User: The target is a bacterial esterase: MKITNHTNYIRFMEEARSDYLEQINWPYDKLEEAGVISPVVAVSCKYKKTTSYPDLIKIITSVSKVSRAKLTLSYTMTVAEELVCTAESSHCFLDDNGKIVDIKTKMPKFYQTLQQLKKEA
The starting design is a nanobody: EVQLLESGGGEVQPGGSLRLSCAASGFKFIIYLMSWYRQAPGKQREWVSTIVILGGPMYAESVKGRFTISRDNAKNTLYLQMSSLRAEDTAVYYCAAADEDSDYDNDYPYWGQGTLVTVKP

Folding the sequences together gives this model.
């Protein structure tokens, strides 16, 4: 049995984030149309149990922190309803000139959506 | 106290090379964004390049293929390797940074004093 490389958990978070943003109607394409990209600036993982291919990992993504310039997402990962990993990722927002973006000003509806999702979590 | 100190500027012939450095000190938190900007006499400050701690580099179109941004985390130092220099690259080059605890409105919270690059006619 081959155990999952921890770099695969980083990839799982990236996929979950992309899916989450799509589910809330703010996919990366919509951010890019507004001239905004959102790179990862920090990642942390706490492993609870090992996993292996082809385990089916369920990931629940939620908004943990929102500011004008940063978004923090949290992830709860389970296999067969057992907790295997908890994680967080933090993201900044940049325009096409590498300048830091204030999303409350630049994308007010996106900011409001994230604030509401933080409250509901 | 937080400081950014640029060095490596000087005079160079067209087609020449220079390597700029920006030494960062006094930061309590991880610096997740570092950038180079430049300002020619009588002109507005212009973005050159940005590096994100967990991402790839970004470049202004005017410098792509000629400039390389890099970062040495052990020395907490940002670099800009400039090659194929042209007269229009003459400017004061500034280092800018944002750390994890930065609270800002569309601009970098920390700036250096600049280093002059002169490309002779």
How does it sit on the target?

Advisor: All structures and binding outcomes here are computed predictions, not measurements. Numbering runs sequentially along each chain, without an antibody scheme.

The nanobody covers a short strand and nearby loops. In CDR2, Val52, Ile53, Leu54 and Met58 lie along a largely nonpolar stretch from target Ile37 to Ala42. In CDR1, Tyr32 meets target Val41, Lys70 and Cys92, while Leu33 meets target Leu94 and Ile100. Framework Trp47 and much of CDR3 face the target loop from Asn97 to Asp102.

Each mutant is compared with the parent sequence, meaning the best design so far.

User: Is predicted complex formation favoured by changing Leu54 to Trp, Glu100 to Asp, Asp105 to Tyr and Tyr108 to Lys?

Advisor: Leu54 rests on target Val40, Val41 and Ala42, and Glu100 has a backbone hydrogen bond with target Lys70. Asp105 sits near the like-charged target Asp102, while Tyr108 touches target Ile100 and bonds to the Gly98 backbone. Formation is predicted to be strongly disfavoured. No reliable pose emerges, so the cause is uncertain, though tryptophan may crowd the strand and lysine may poorly replace an aromatic ring.

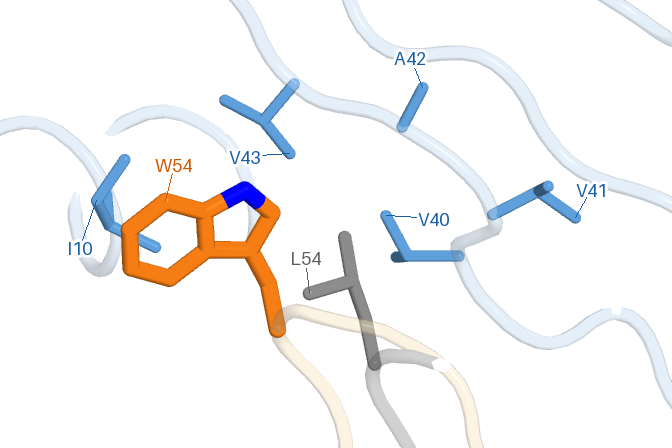
Leu54 to Trp, with the old side chain gray, the new one orange, and target residues including Val40, Val41 and Ala42 blue. Here and below, any dashes link polar atoms that lie close in one sampled model; the text goes by what most predictions agree on, which may be fewer bonds.

User: Is a mutant with Tyr32 to Leu, Val52 to Thr, Asn106 to Ile and Tyr108 to Ala predicted to bind more tightly than the parent sequence?

Advisor: Tyr32 touches target Val41, Lys70 and Cys92, and Val52 touches target Pro39. Asn106 and Tyr108 bond to the target backbone at Asp102 and Gly98, respectively. The mutant is predicted to bind far less tightly. Its placement is unresolved, but losing two rings and those hydrogen bonds could plausibly loosen it.

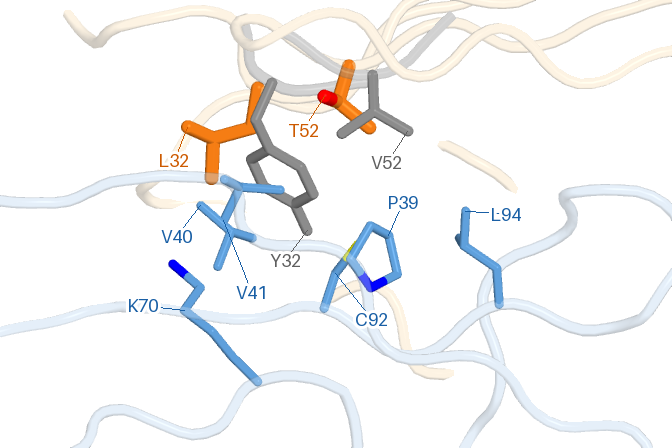
Val52 to Thr and Tyr32 to Leu, beside target Pro39, Val41, Lys70 and Cys92.

User: What do Val52 to Thr, Ile53 to Leu and Pro109 to Tyr do to computed affinity?

Advisor: Val52 lies against target Pro39 and Ile53 against target Val41, while Pro109 has no lasting contact. Predicted affinity falls sharply. There is no dependable pose to explain why, although Pro109 might help shape CDR3.

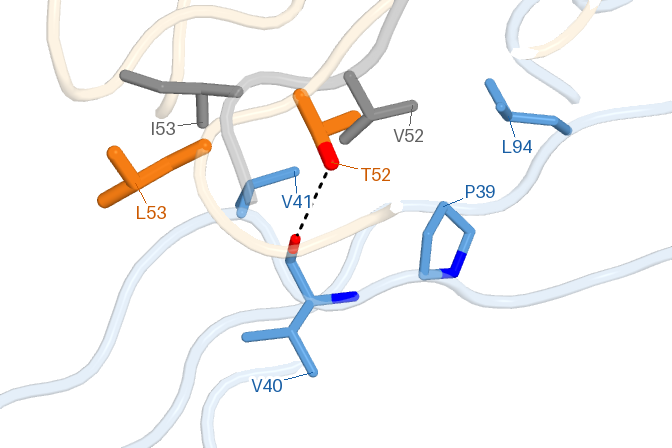
Val52 to Thr and Ile53 to Leu, near target Pro39, Val40 and Val41.

User: Do Thr50 to Val, Val52 to Glu, Glu100 to Val and Tyr108 to Ala favour the modelled complex?

Advisor: Thr50 grazes target Gly98, Val52 meets target Pro39, Glu100 has its backbone bond with target Lys70, and Tyr108 engages target Gly98 and Ile100. The complex is heavily disfavoured in the prediction, so the starting design remains the parent sequence. With no clear binding arrangement, the charge introduced at a nonpolar contact and the missing tyrosine are only suspects.

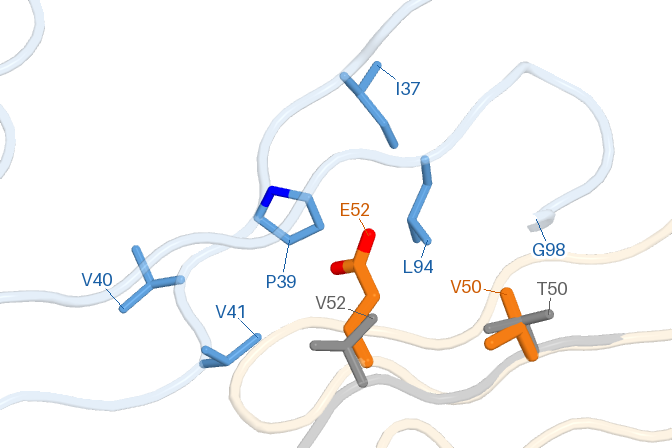
Val52 to Glu and Thr50 to Val, laid onto the earlier pose, with target Pro39, Leu94 and Gly98.

User: Is binding expected to be tighter with Val52 to Thr, Ile53 to Leu, Leu54 to Val and Ala98 to Val?

Advisor: The first three cover target Pro39 through Ala42, and Ala98 only just reaches target Ile100. Yes, predicted binding is tighter, and this mutant becomes the parent sequence.

Thr52 touches target Val40 and Val41 and hydrogen bonds to the Val40 backbone. Val54 keeps leucine's contacts, Leu53 only brushes the strand, and Val98 settles against target Ile100. Threonine adds a hydroxyl to a valine-like shape, while valine fills more space than alanine, and both may help. However, the same changes at 52 and 53 fare badly alongside Pro109 to Tyr, so their company matters.

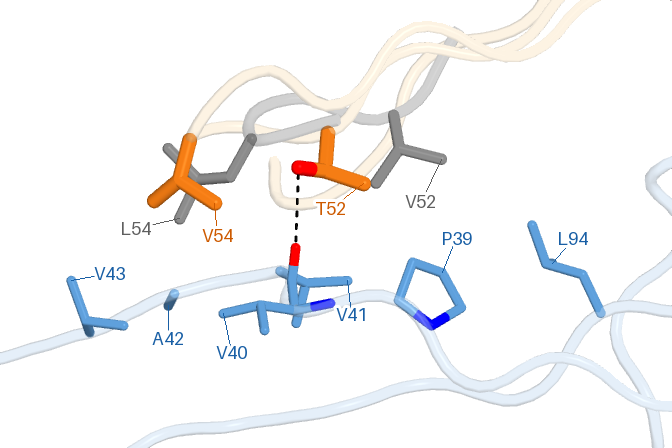
Leu54 to Val and Val52 to Thr, along target Pro39 through Val43.

User: How does predicted affinity respond to Thr52 to Pro, Asp103 to Leu and Asn106 to Leu?

Advisor: Thr52 has that bond to target Val40, Asp103 has no steady partner, and Asn106 now only skims target Ile100 and Asp102. Computed affinity rises, and all three changes carry forward.

Leu103 nestles among target Ala69, Lys70, Cys92 and Ile100, and Leu106 touches target Ala69 and Asp102. Binder Tyr32 and Tyr104 gain hydrogen bonds to target Lys70. Pro52 rests on target Pro39 but gives up the backbone bond, a loss the new nonpolar packing may outweigh.

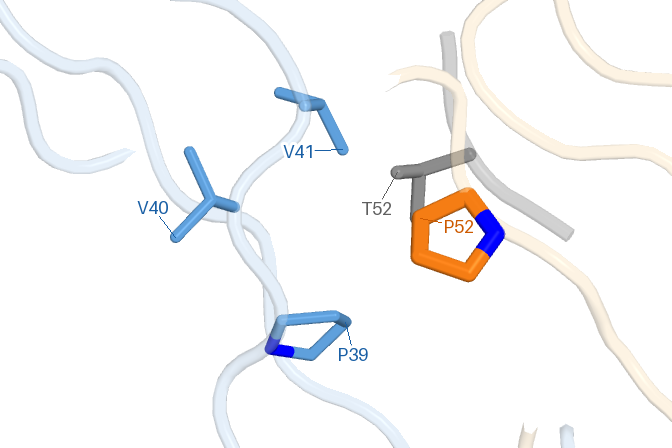
Thr52 to Pro, beside target Pro39, Val40 and Val41.

User: Is the predicted complex favoured or disfavoured by Tyr32 to His, Val54 to Glu and Met58 to Tyr?

Advisor: Tyr32 touches target Val41 and bonds to Lys70, Val54 meets target Val40 and Val43, and Met58 spans target Ile37, Pro39 and Leu94. The modelled complex is strongly disfavoured.

His32 bonds to the target Val41 backbone instead of Lys70, Glu54 loses target Val40, and Tyr58 loses target Leu94. A carboxylate probably suits those valines poorly, and a rigid ring may fit less well than flexible methionine, but the effects cannot be separated.

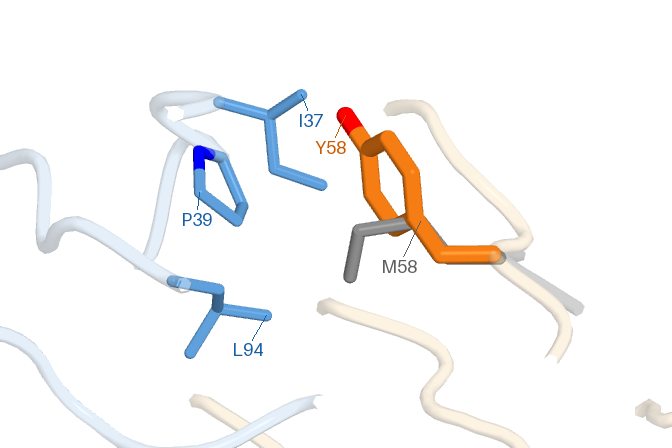
Met58 to Tyr, with target Ile37, Pro39 and Leu94.

User: Does Leu103 to Asp alone make modelled binding tighter?

Advisor: Leu103 sits among target Ala69, Lys70, Cys92 and Ile100. No, binding is predicted to be much weaker. Asp103 finds no stable contact and the pose shifts, with binder Tyr32 losing its bond to target Lys70 and binder Leu33 leaving target Cys92 and Ile100. This patch appears to want a hydrophobic side chain despite its lysine, whose long carbon stem can also provide packing surface.

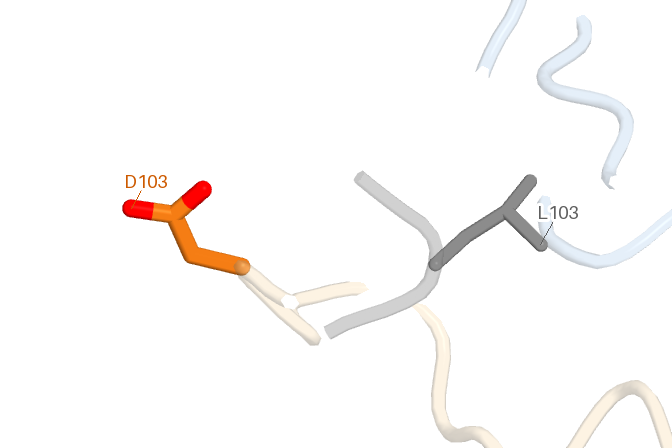
Leu103 to Asp, with the old binder laid onto the new pose.

User: What happens to predicted affinity with Tyr32 to Gln, Pro52 to Val and Leu53 to Trp?

Advisor: Tyr32 engages target Val41 and Lys70, Pro52 rests on target Pro39, and Leu53 lightly touches target Val40 and Val41. Expected affinity drops steeply. No trustworthy pose results, so the lost ring at 32 and extra bulk at 53 are only possible causes.

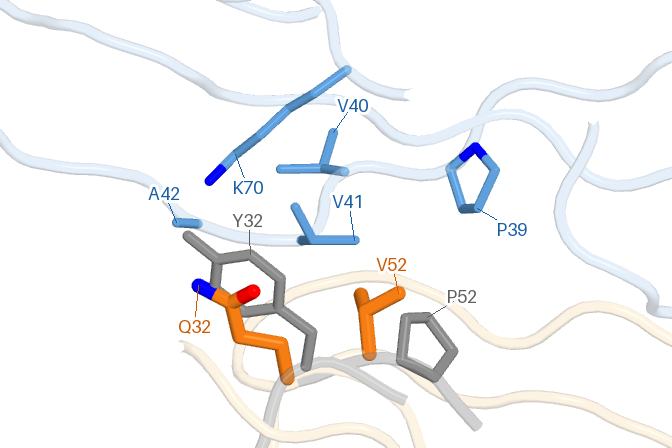
Tyr32 to Gln and Pro52 to Val, near target Pro39, Val41 and Lys70.

User: Is Pro52 to Thr by itself expected to favour complex formation?

Advisor: Pro52 leans on target Pro39. Formation is favoured in the prediction, and Thr52 joins the parent sequence. It keeps that contact, adds target Val40 and Val41, and restores the hydrogen bond to the Val40 backbone. This single change shows a preference for threonine over proline, probably because it can both pack and bond. It also suggests that the earlier gain with proline comes from one or both accompanying leucines.

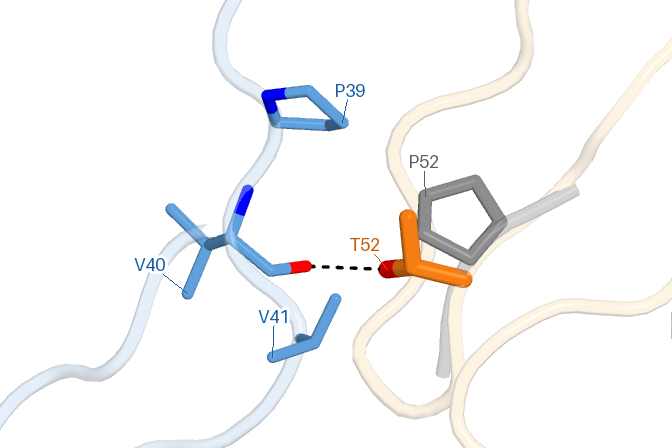
Pro52 to Thr, beside target Pro39, Val40 and Val41.

User: Is the mutant with Ile30 to Pro, Gly56 to Glu and Leu106 to Ile expected to hold the target more tightly?

Advisor: Ile30 and Gly56 have no regular contacts, while Leu106 touches target Ala69 and Asp102. Yes, the predicted hold is tighter, and all three changes are kept.

Glu56 lies against target Pro39 and hydrogen bonds to the Val40 backbone. Pro30 stays off the target, and Ile106 only grazes target Lys99 and Ile100. Salt bridges appear from binder Glu100 to target Lys70 and from binder Asp107 to target Lys99, although binder Tyr104 loses its bond to Lys70. The added polar contacts may explain the gain, but no single change can claim it.

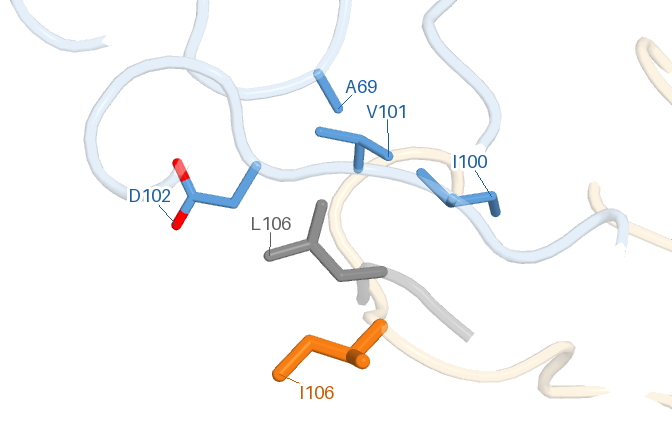
Leu106 to Ile, with target Ala69, Ile100, Val101 and Asp102.

User: What does Leu103 to Asp do to computed affinity in this parent sequence?

Advisor: Leu103 still contacts target Ala69, Lys70, Cys92 and Ile100. The change greatly reduces predicted affinity. Aspartate again finds no lasting partner, and both salt bridges disappear, suggesting that leucine also helps position the rest of CDR3.

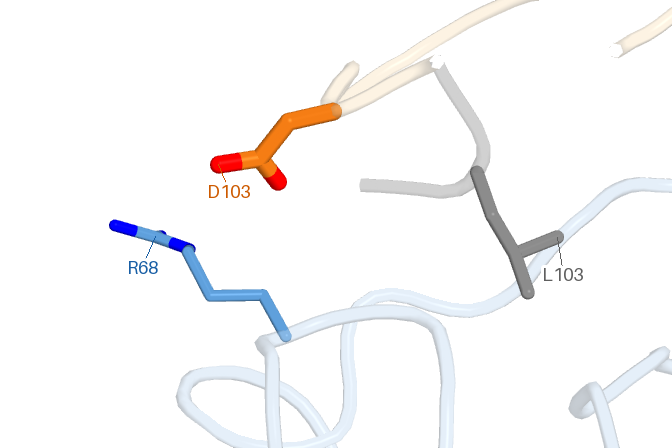
Leu103 to Asp, with the old binder laid onto the new pose and target Arg68 drawn.

User: Is formation of the modelled complex favoured by combining Tyr32 to Leu, Leu103 to Asp, Asp105 to Ser and Ile106 to Leu?

Advisor: Tyr32 now rests on target Val41 and Ala42, and Leu103 fills its usual patch. Asp105 and Ile106 make only glancing contact around target Ile100. Predicted formation is strongly disfavoured.

Leu32 scarcely reaches the target, Asp103 is disengaged, and Ser105 and Leu106 touch only lightly. Binder Tyr104 picks up target Ala69 and Cys92, apparently without making up for the lost packing.

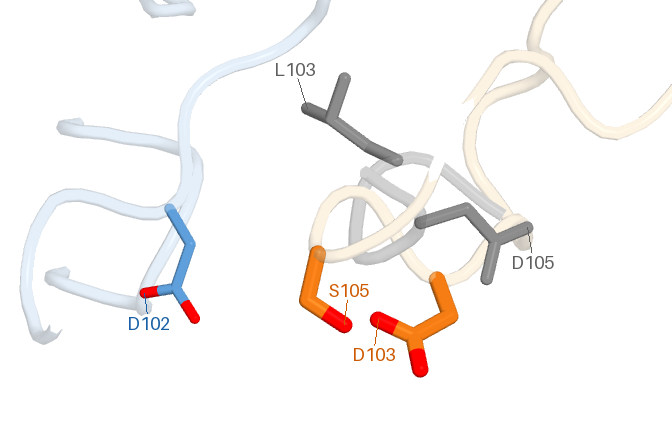
Leu103 to Asp and Asp105 to Ser, with the old binder laid onto the new pose and target Asp102 drawn.

User: Is predicted binding tighter with Tyr32 to Leu, Leu103 to Asp, Tyr104 to Asp and Pro109 to Tyr?

Advisor: Tyr32 and Leu103 start from those same contacts, Tyr104 lies against target Ser67, and Pro109 has no steady partner. No, modelled binding is far weaker.

Leu32 keeps target Val41, Asp103 makes a backbone hydrogen bond with target Ser67, and Asp104 merely brushes that serine. Tyr109 bonds to the target backbone at Gly98 and Ile100, but binder Tyr108 loses its hydrogen bond and binder Asp107 its salt bridge. The new bonds seem a poor exchange for these and Leu103's packing.

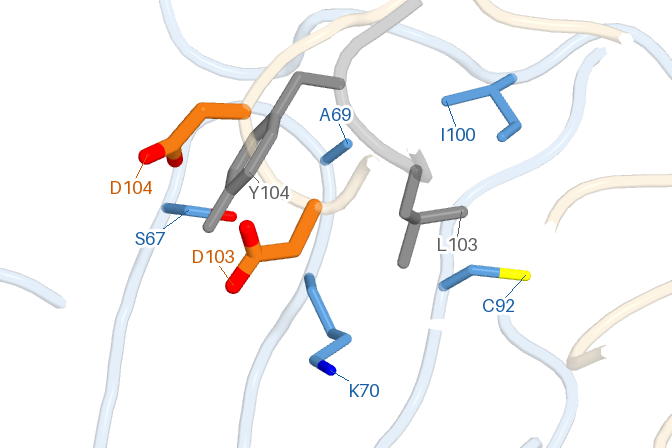
Leu103 to Asp and Tyr104 to Asp, with target Ser67, Ala69, Lys70, Cys92 and Ile100.

User: How does Asp107 to Phe affect expected affinity?

Advisor: Asp107 forms a salt bridge with target Lys99. Predicted affinity is reduced, so the parent sequence stands. Phe107 makes no consistent contact, and binder Tyr37 loses a hydrogen bond to the target Gly98 backbone. Charge pairing appears more useful here than hydrophobic bulk.

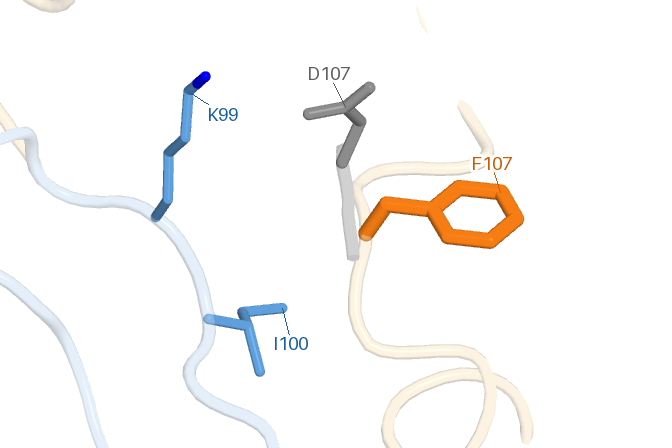
Asp107 to Phe, near target Lys99 and Ile100.

User: Which design is best overall, and what does this target want?

Advisor: The best design is: EVQLLESGGGEVQPGGSLRLSCAASGFKFPIYLMSWYRQAPGKQREWVSTITLVGEPMYAESVKGRFTISRDNAKNTLYLQMSSLRAEDTAVYYCAAVDEDSLYDIDYPYWGQGTLVTVKP

It is predicted to bind far better than the start, and carries Ile30 to Pro, Val52 to Thr, Ile53 to Leu, Leu54 to Val, Gly56 to Glu, Ala98 to Val, Asp103 to Leu and Asn106 to Ile.

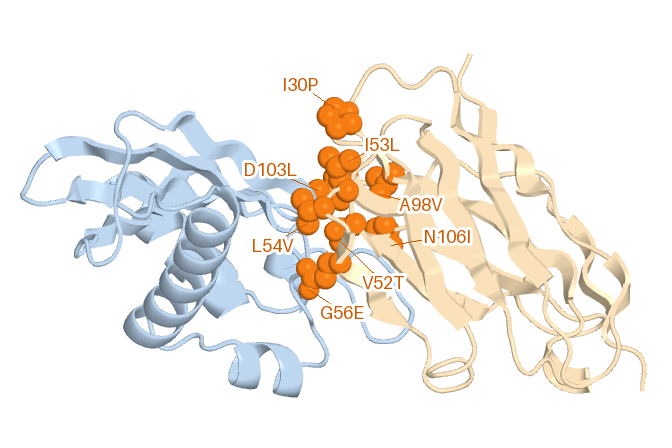
The whole final complex, with the target pale blue, the binder pale orange, and side chains that differ from the start as orange spheres.

The predictions favour nonpolar packing supported by backbone hydrogen bonds and matched charges. Single changes give the clearest evidence: hydrophobic leucine at binder 103 against target Ala69, Lys70, Cys92 and Ile100; small, hydroxyl-bearing threonine at 52 for the target Val40 backbone; and an acidic residue at 107 for target Lys99.

Other preferences rest on modelled contacts and grouped changes. Binder Tyr32, Val54 and Met58 supply aromatic or aliphatic cover between target Ile37 and Ala42, where binder Glu56 adds a hydrogen bond. Binder Leu33 and Val98 cover target Ile100, binder Glu100 pairs with target Lys70, and binder Tyr37, Trp47 and Tyr108 hold the loop around target Gly98.

The predictions argue against aspartate at binder 103, proline at 52 and phenylalanine at 107. Replacing Tyr32 or Tyr108, or putting glutamate at 52 or 54, also looks risky, although those changes appear only in combination with others.